# Editing a nanobody against a YqcC family protein

The target is a YqcC family protein from Gammaproteobacteria.

Target sequence: MTSTTPDRLYIAIAAELLDIRAEMSALQLWQSEAPCEEALASHAPFCVDTLEFTQWVQFVFLVRMHKVIEQRQPLPQSCDIAPMAEEYFKQHGGAGNALINSLRRVDDLISGRADAALKRAPLSS

Starting nanobody sequence: QVQLQESGGGLVQPGGSLRLSCAASGSISSFYNMGWYRQPPGKQREWVATIFSGGMTFYADSVKGRFAISRDNAKNTVYLQMNDLKPEDTAVYYCNALRNGRRSWGQGTQVTVSS

This is the structural model for those sequences.
Amino acid sequence: MTSTTPDRLYIAIAAELLDIRAEMSALQLWQSEAPCEEALASHAPFCVDTLEFTQWVQFVFLVRMHKVIEQRQPLPQSCDIAPMAEEYFKQHGGAGNALINSLRRVDDLISGRADAALKRAPLSS
Amino acid sequence: QVQLQESGGGLVQPGGSLRLSCAASGSISSFYNMGWYRQPPGKQREWVATIFSGGMTFYADSVKGRFAISRDNAKNTVYLQMNDLKPEDTAVYYCNALRNGRRSWGQGTQVTVSS
Repeated sequence: MTSTTPDRLYIAIAAELLDIRAEMSALQLWQSEAPCEEALASHAPFCVDTLEFTQWVQFVFLVRMHKVIEQRQPLPQSCDIAPMAEEYFKQHGGAGNALINSLRRVDDLISGRADAALKRAPLSS
Repeated sequence: QVQLQESGGGLVQPGGSLRLSCAASGSISSFYNMGWYRQPPGKQREWVATIFSGGMTFYADSVKGRFAISRDNAKNTVYLQMNDLKPEDTAVYYCNALRNGRRSWGQGTQVTVSS
């Protein structure tokens, strides 16, 4: 039995995940080589002990969310990634606003703050 | 590459407090994530706490509310204030700094909590 989450929410999140990849690529933050298996297996929040934030986004968060959407698994009850993105770009200068905004929209969609984000959903929704 | 040296460990009774210090040699940029790990006797090393250069902090569930991580960027030093210590907090405590996927580790400082 599939999740009770409406298809339009999965579609909206999937669109943001594609934008996140594109935005990371434009910032030259998308890596060709994955971190080692031990680093990816961290139990710390955001793998703060083993990964840079952008590695966590690419190799942990996006991988997990694509699976959740593809298999129609239940979404997490909450998501609060944008503050980590803000912290990352504070240290690297302000080039990351588009990526931060995409992550904030995902946070809102997952956390049920989604009314504004769903208004931006594709016409087919 | 940065070198890290922990200090402040010792023997303390249950309910007591200790403050660990981790002094870094060489330059630490504001970008550096720094953290504390511990290795209890006969067990694997486990993550305790992390602080970002901007001040954001994260804690393992077992230490939340009892431990506080902080940093003094002018001194290139990270601290771990450990309050309400319990026998299960007994471990060698290691400082860690992570930058660009590379970890630097200190040599460790022993904390022993026993009555």

All structures and binding outcomes described here are computed predictions, not measurements.

## 1. What does F31I do in the binder's CDR1 loop?

Prediction: The variant is expected to be a stronger binder and becomes the running best. The starting design cannot be placed on the target with confidence, whereas the backbone of I31 forms a hydrogen bond with the target's Q91. That bond does not involve the side chain, so the compact isoleucine may help indirectly, by letting the loop settle against the target's helix.

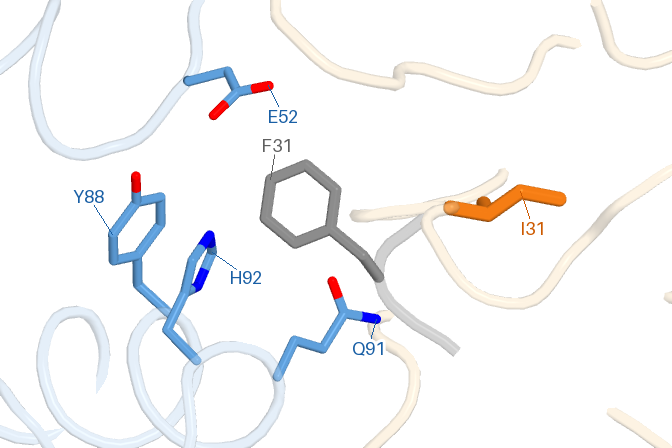
F31I beside target residues E52, Y88, Q91 and H92, with the old side chain in gray, the new one in orange and the target's residues in blue. In every panel, a dashed line is a polar contact in that particular model; the discussion ignores those that don't recur across predictions.

## 2. How does S53I in CDR2 fare?

Prediction: It comes out far behind the running best and is dropped. The binder's S53 hydrogen-bonds to the target's Q91, and with isoleucine there the nanobody has no reliable placement. Trading a small hydroxyl for a branched hydrocarbon may disturb an arrangement on which this particular design depends.

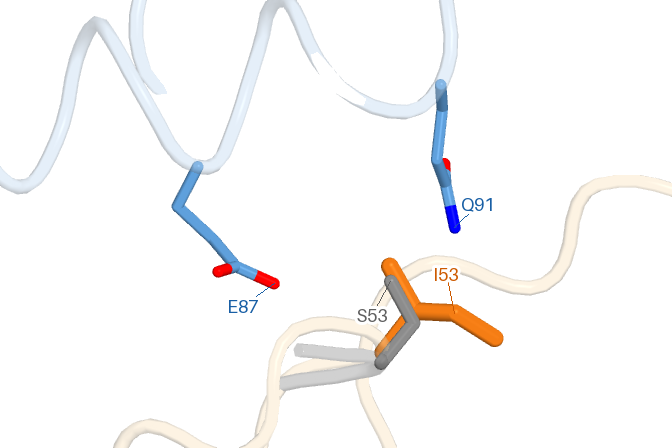
S53I, with the variant laid onto the earlier design's pose, near target residues E87 and Q91.

## 3. What about S53Y at the same position?

Prediction: The edit is computed to be about neutral, so serine stays. Instead of the serine's hydrogen bond to the target's Q91, tyrosine packs against that residue and bonds through its backbone to the target's E87. Elsewhere, binder Y32 leaves target E52, and binder Y37 loses its bond to target D49. The gains and losses plausibly cancel.

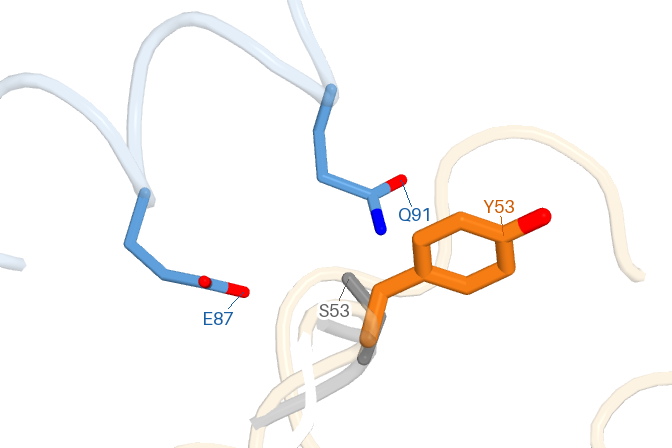
S53Y with the target's E87 and Q91.

## 4. What happens with T50M in CDR2?

Prediction: This edit is predicted to destabilize the complex and is not kept. The binder's T50 rests against V48, a hydrophobic residue in a target loop, while the methionine variant finds no convincing binding mode. Methionine is hydrophobic too, so the likely trouble is its length in a space that suits a short side chain.

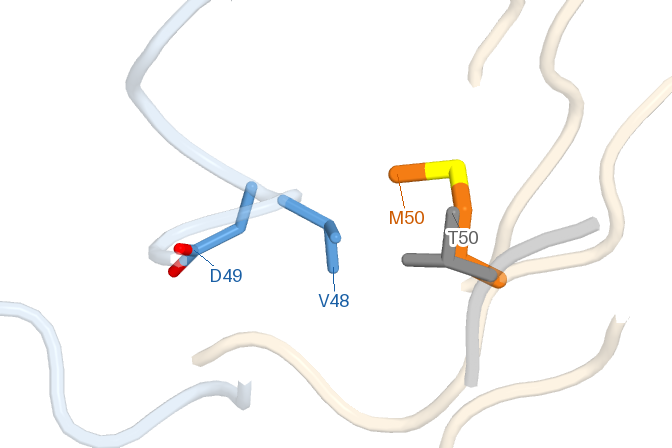
T50M next to target residues V48 and D49.

## 5. How do S30G and Y32L act together in CDR1?

Prediction: The pair is expected to make a much weaker binder, and both edits are discarded. The binder's S30 has no lasting contact, but its Y32 packs against the target's E52 and Y88 and hydrogen-bonds to the backbone of target F53. After the edits, the docking is uncertain. Leucine lacks tyrosine's ring and hydroxyl, and glycine may loosen the loop, so either edit could be responsible.

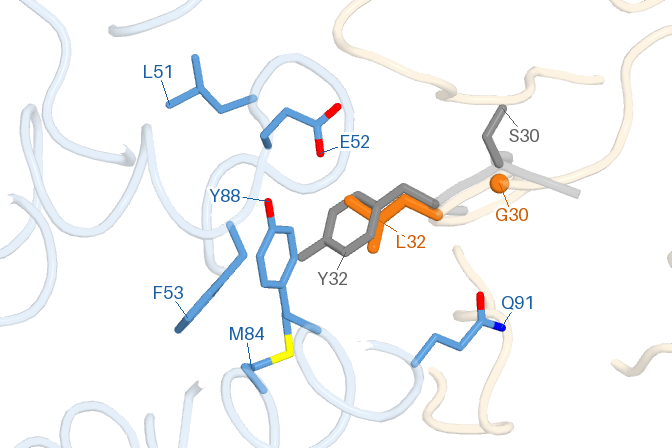
Y32L and S30G with target residues L51, E52, F53, M84, Y88 and Q91.

## 6. What does N33Q change in CDR1?

Prediction: The variant comes out ahead, and N33Q joins F31I in the running best. Both asparagine and glutamine hydrogen-bond to the backbone of the target's V48. Meanwhile, binder Y32 loses its contacts with target E52 and F53, and binder Y37 loses a bond to target D49. Glutamine's extra carbon may let the nanobody sit differently, but the contacts alone do not explain the gain.

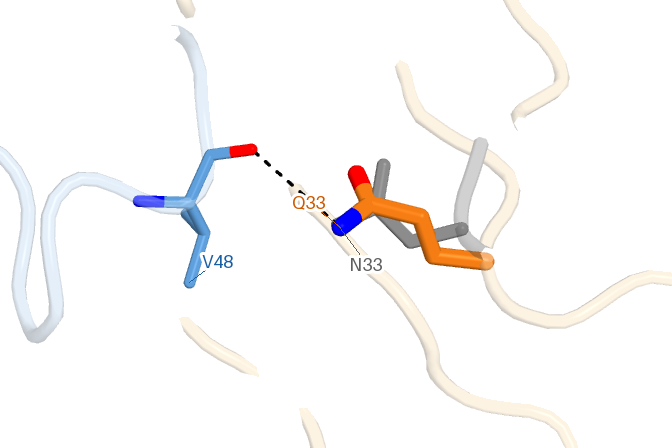
N33Q beside the target's V48.

## 7. What is the effect of I31S in CDR1?

Prediction: It is computed to be unfavorable, so isoleucine remains. I31 only grazes the target's Q91, and serine makes no consistent contact at all. The backbone bond from binder S53 to target E87 also disappears, suggesting that isoleucine helps position the neighboring loop.

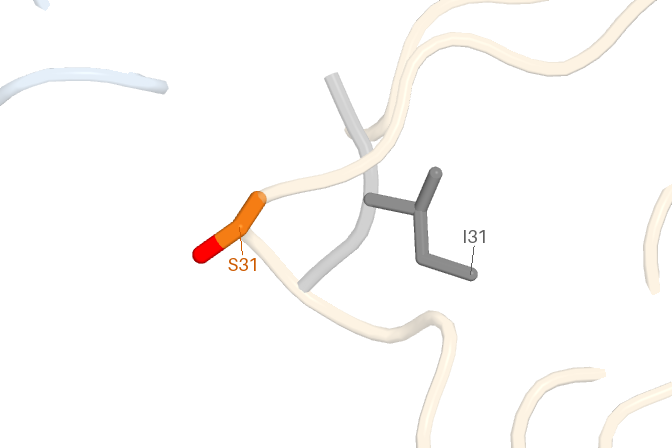
I31S, with no target residue close enough to be drawn.

## 8. How does S53I fare with Q33 in the binder?

Prediction: Here it is predicted to stabilize the complex, and it is carried forward. Serine hydrogen-bonds to the target's E87 and Q91, while isoleucine only brushes those residues and target K90. However, the binder's M56 now packs against E87, which may help repay the lost bonds.

The same edit falls far behind in variant 2, and the two backgrounds differ only by N33Q. An edit's predicted value can therefore depend on a residue in another loop.

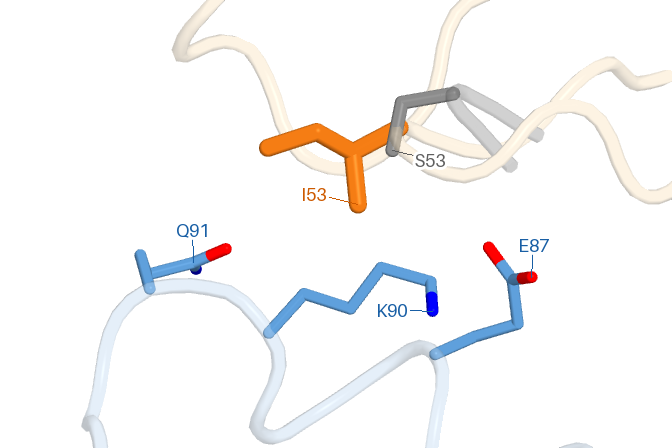
S53I among target residues E87, K90 and Q91.

## 9. What follows from Q33S in CDR1?

Prediction: A much weaker binder is expected, and glutamine is retained. Q33 hydrogen-bonds to the backbone of the target's V48, whereas serine has no stable partner on the target. Asparagine and glutamine can both span that gap, so serine is probably too short.

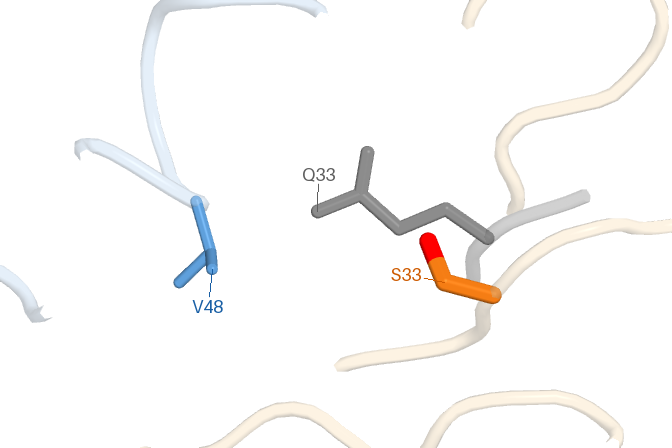
Q33S near the target's V48.

## 10. Where does F52L in CDR2 leave the design?

Prediction: It comes out roughly level with the running best, which keeps F52. Leucine packs against the same target residues as phenylalanine: V48, M84 and E87. Hydrogen bonds elsewhere are reshuffled, with binder G55 gaining one to E87 and binder R103 losing one to V48, among others. Hydrophobic bulk seems to matter more here than an aromatic ring.

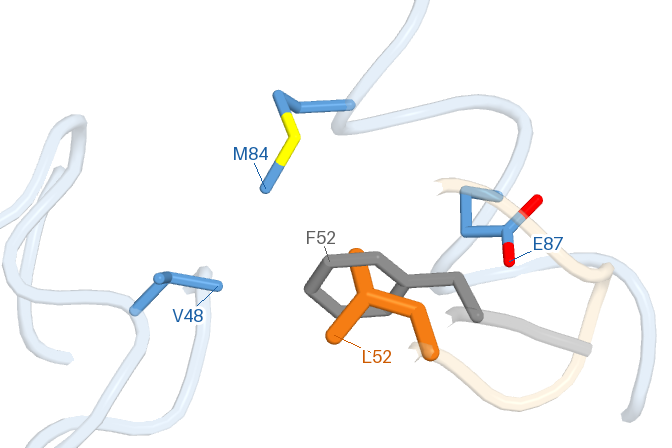
F52L with target residues V48, M84 and E87.

## 11. What does R103N do in CDR3?

Prediction: The edit is computed to be strongly unfavorable and is set aside. R103 hydrogen-bonds to the backbone of the target's V48 and D49, while asparagine makes no sustained contact. Arginine's long side chain ends in hydrogen-bond donors well suited to backbone carbonyls, which asparagine probably cannot reach. New packing between binder I53 and target Q91 does not compensate.

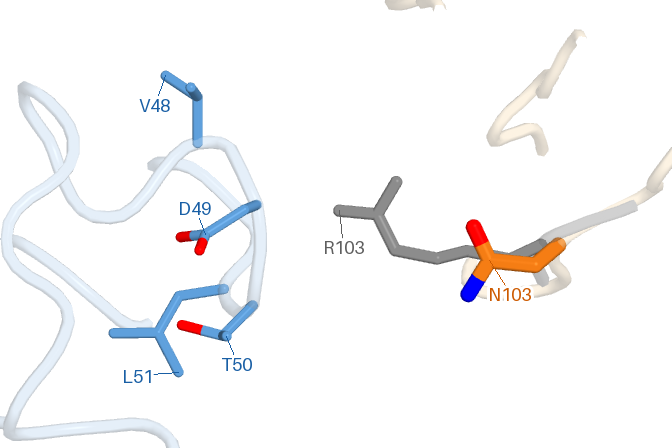
R103N alongside the target's V48, D49, T50 and L51.

## 12. How does the complex respond to G55T in CDR2?

Prediction: The variant lands far behind, so glycine stays. G55 lightly touches the target's E87, whereas threonine hydrogen-bonds to the target's D80. The binder's Y37 also loses its bond to the backbone of target D49. Threonine may reshape the loop or shift the nanobody, at a cost greater than the new bond is worth.

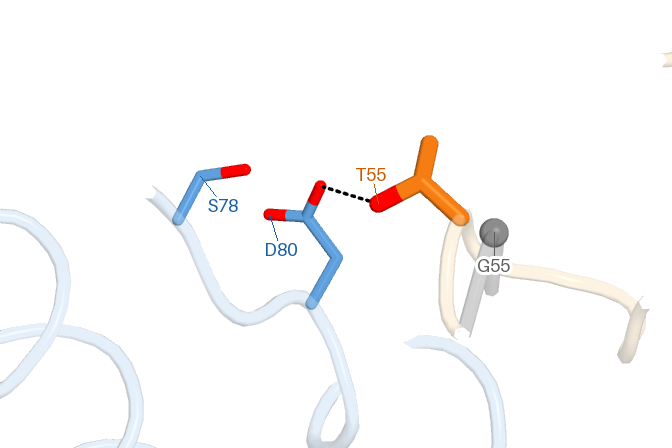
G55T, with the old binder laid onto the new pose, near target residues S78 and D80.

## 13. What comes of I53Y in CDR2?

Prediction: This variant is expected to be a weaker binder and is not adopted. Isoleucine's light contacts with the target's E87, K90 and Q91 give way to a backbone bond to E87 and packing against Q91. Binder F58 also gains contact with target V48. These additions do not account for the decline, though tyrosine brings no improvement in variant 3 either.

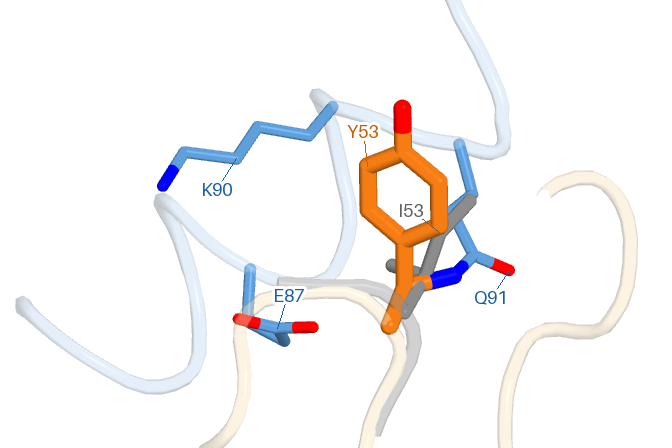
I53Y with the target's E87, K90 and Q91.

## 14. How does G54A in CDR2 play out?

Prediction: It is predicted to destabilize the complex, leaving the running best unchanged. Alanine preserves glycine's backbone bond to the target's E87, and the binder's Y32 and I53 gain contacts with that residue. But binder Q33, Y37 and R103 lose bonds to the target's backbone at V48 and D49. The added methyl group may tip the nanobody toward the helix at the expense of the target loop.

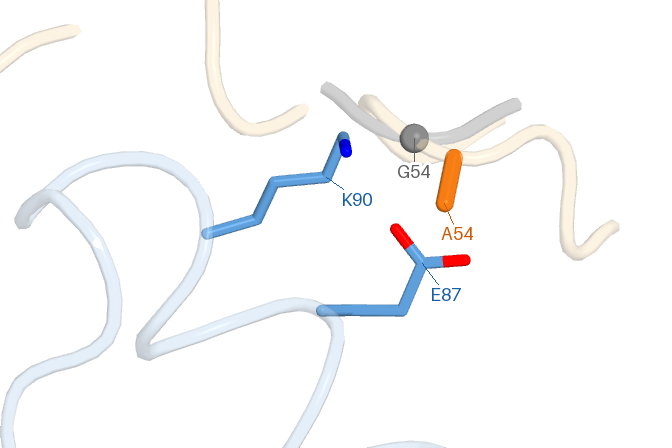
G54A beside target residues E87 and K90.

## 15. What happens with Y32W in CDR1?

Prediction: The edit is computed to be highly unfavorable, and tyrosine is kept. Y32 lies against the target's Y88, while the tryptophan variant has no dependable position on the target. Tryptophan is also aromatic, so its larger ring system or missing hydroxyl may be the problem.

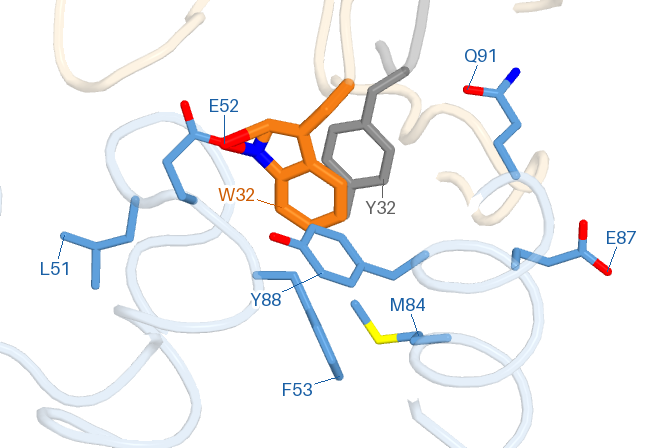
Y32W with target residues L51, E52, F53, M84, E87, Y88 and Q91.

## 16. What do N100K and G101Y do together in CDR3?

Prediction: The pair comes out behind, and neither edit is retained. N100 skims the target's E52, and lysine makes similarly faint contact with target L29 and E52. Tyrosine keeps glycine's backbone bond to E52, packs against the target's E52 and Q55, and hydrogen-bonds to its Q31. The richer contacts leave the result unexplained, and the effects of the two edits cannot be separated.

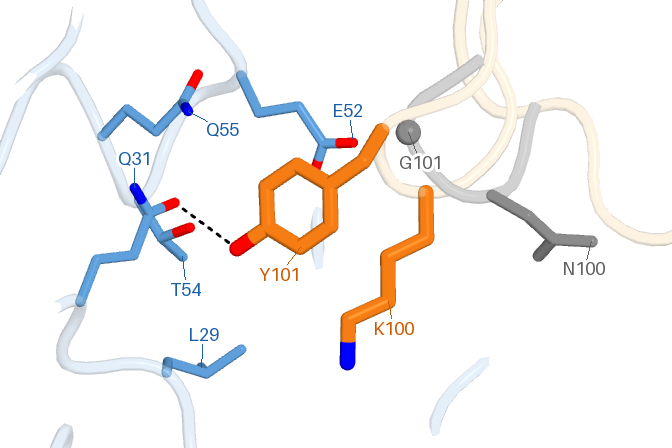
G101Y and N100K near the target's L29, Q31, E52, T54 and Q55.

## 17. How do F58I in CDR2 and G101R in CDR3 combine?

Prediction: Together they are expected to give a stronger binder, and both enter the running best. F58 packs against the target's P45, F46 and M84, whereas isoleucine rests on its V48. Arginine packs against target E52 in place of glycine's backbone bond, and its positive charge may suit that acidic residue.

Neither edit can be credited alone. The gain comes even though binder Q33 and Y37 lose their bonds to the target's backbone, so those bonds appear dispensable in this setting.

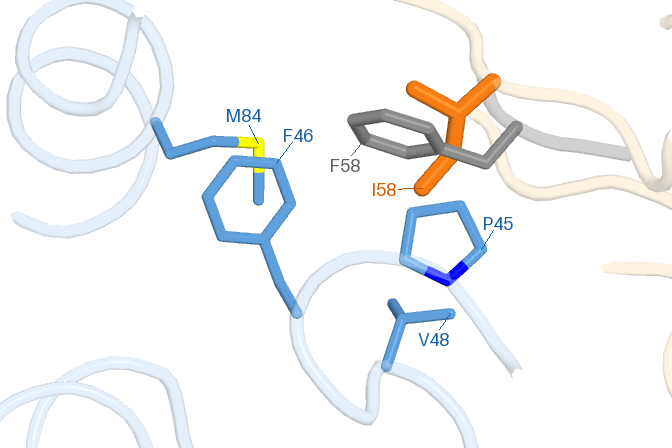
F58I with target residues P45, F46, V48 and M84.

## The overall best design

Variant 17 is the overall best, carrying F31I, N33Q, S53I, F58I and G101R. It comes out far ahead of the starting design in the prediction, and its interface is modelled with confidence.

Final sequence: QVQLQESGGGLVQPGGSLRLSCAASGSISSIYQMGWYRQPPGKQREWVATIFIGGMTIYADSVKGRFAISRDNAKNTVYLQMNDLKPEDTAVYYCNALRNRRRSWGQGTQVTVSS

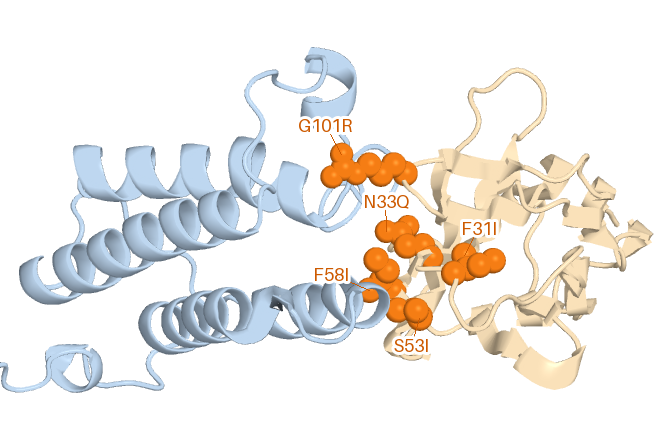
The whole final complex, with the target in pale blue, the binder in pale orange and the side chains that differ from the start as orange spheres.

## What this target wants from a binder

The predictions favor a binder that holds both the target loop from A44 to E52 and the target helix from M84 to Q91. On the loop, target V48 is the hub, surrounded by the binder's W47, T50, F52 and I58. Binder position 50 favors short threonine over methionine, while position 52 accepts either phenylalanine or leucine. The binder's Y37 and R101 pack against target D49 and E52 respectively, and its long R103 reaches the loop's backbone.

On the helix, the predictions favor tyrosine at binder position 32, lying against target E87, Y88 and Q91. The binder's hydrophobic F52 and M56 cover target M84 and E87, its I53 meets target K90 and Q91, and its G54 backbone bonds to E87. Isoleucine at binder position 31 and glutamine at 33 are also preferred, perhaps for positioning, and I53 is favorable only once Q33 is present.

In the binder, the predictions argue against replacing the glycines at 54 and 55, putting serine at 31 or 33, shortening R103, or enlarging T50 or Y32. Extra contacts alone are a poor guide, since several variants gain them and are still expected to bind more weakly.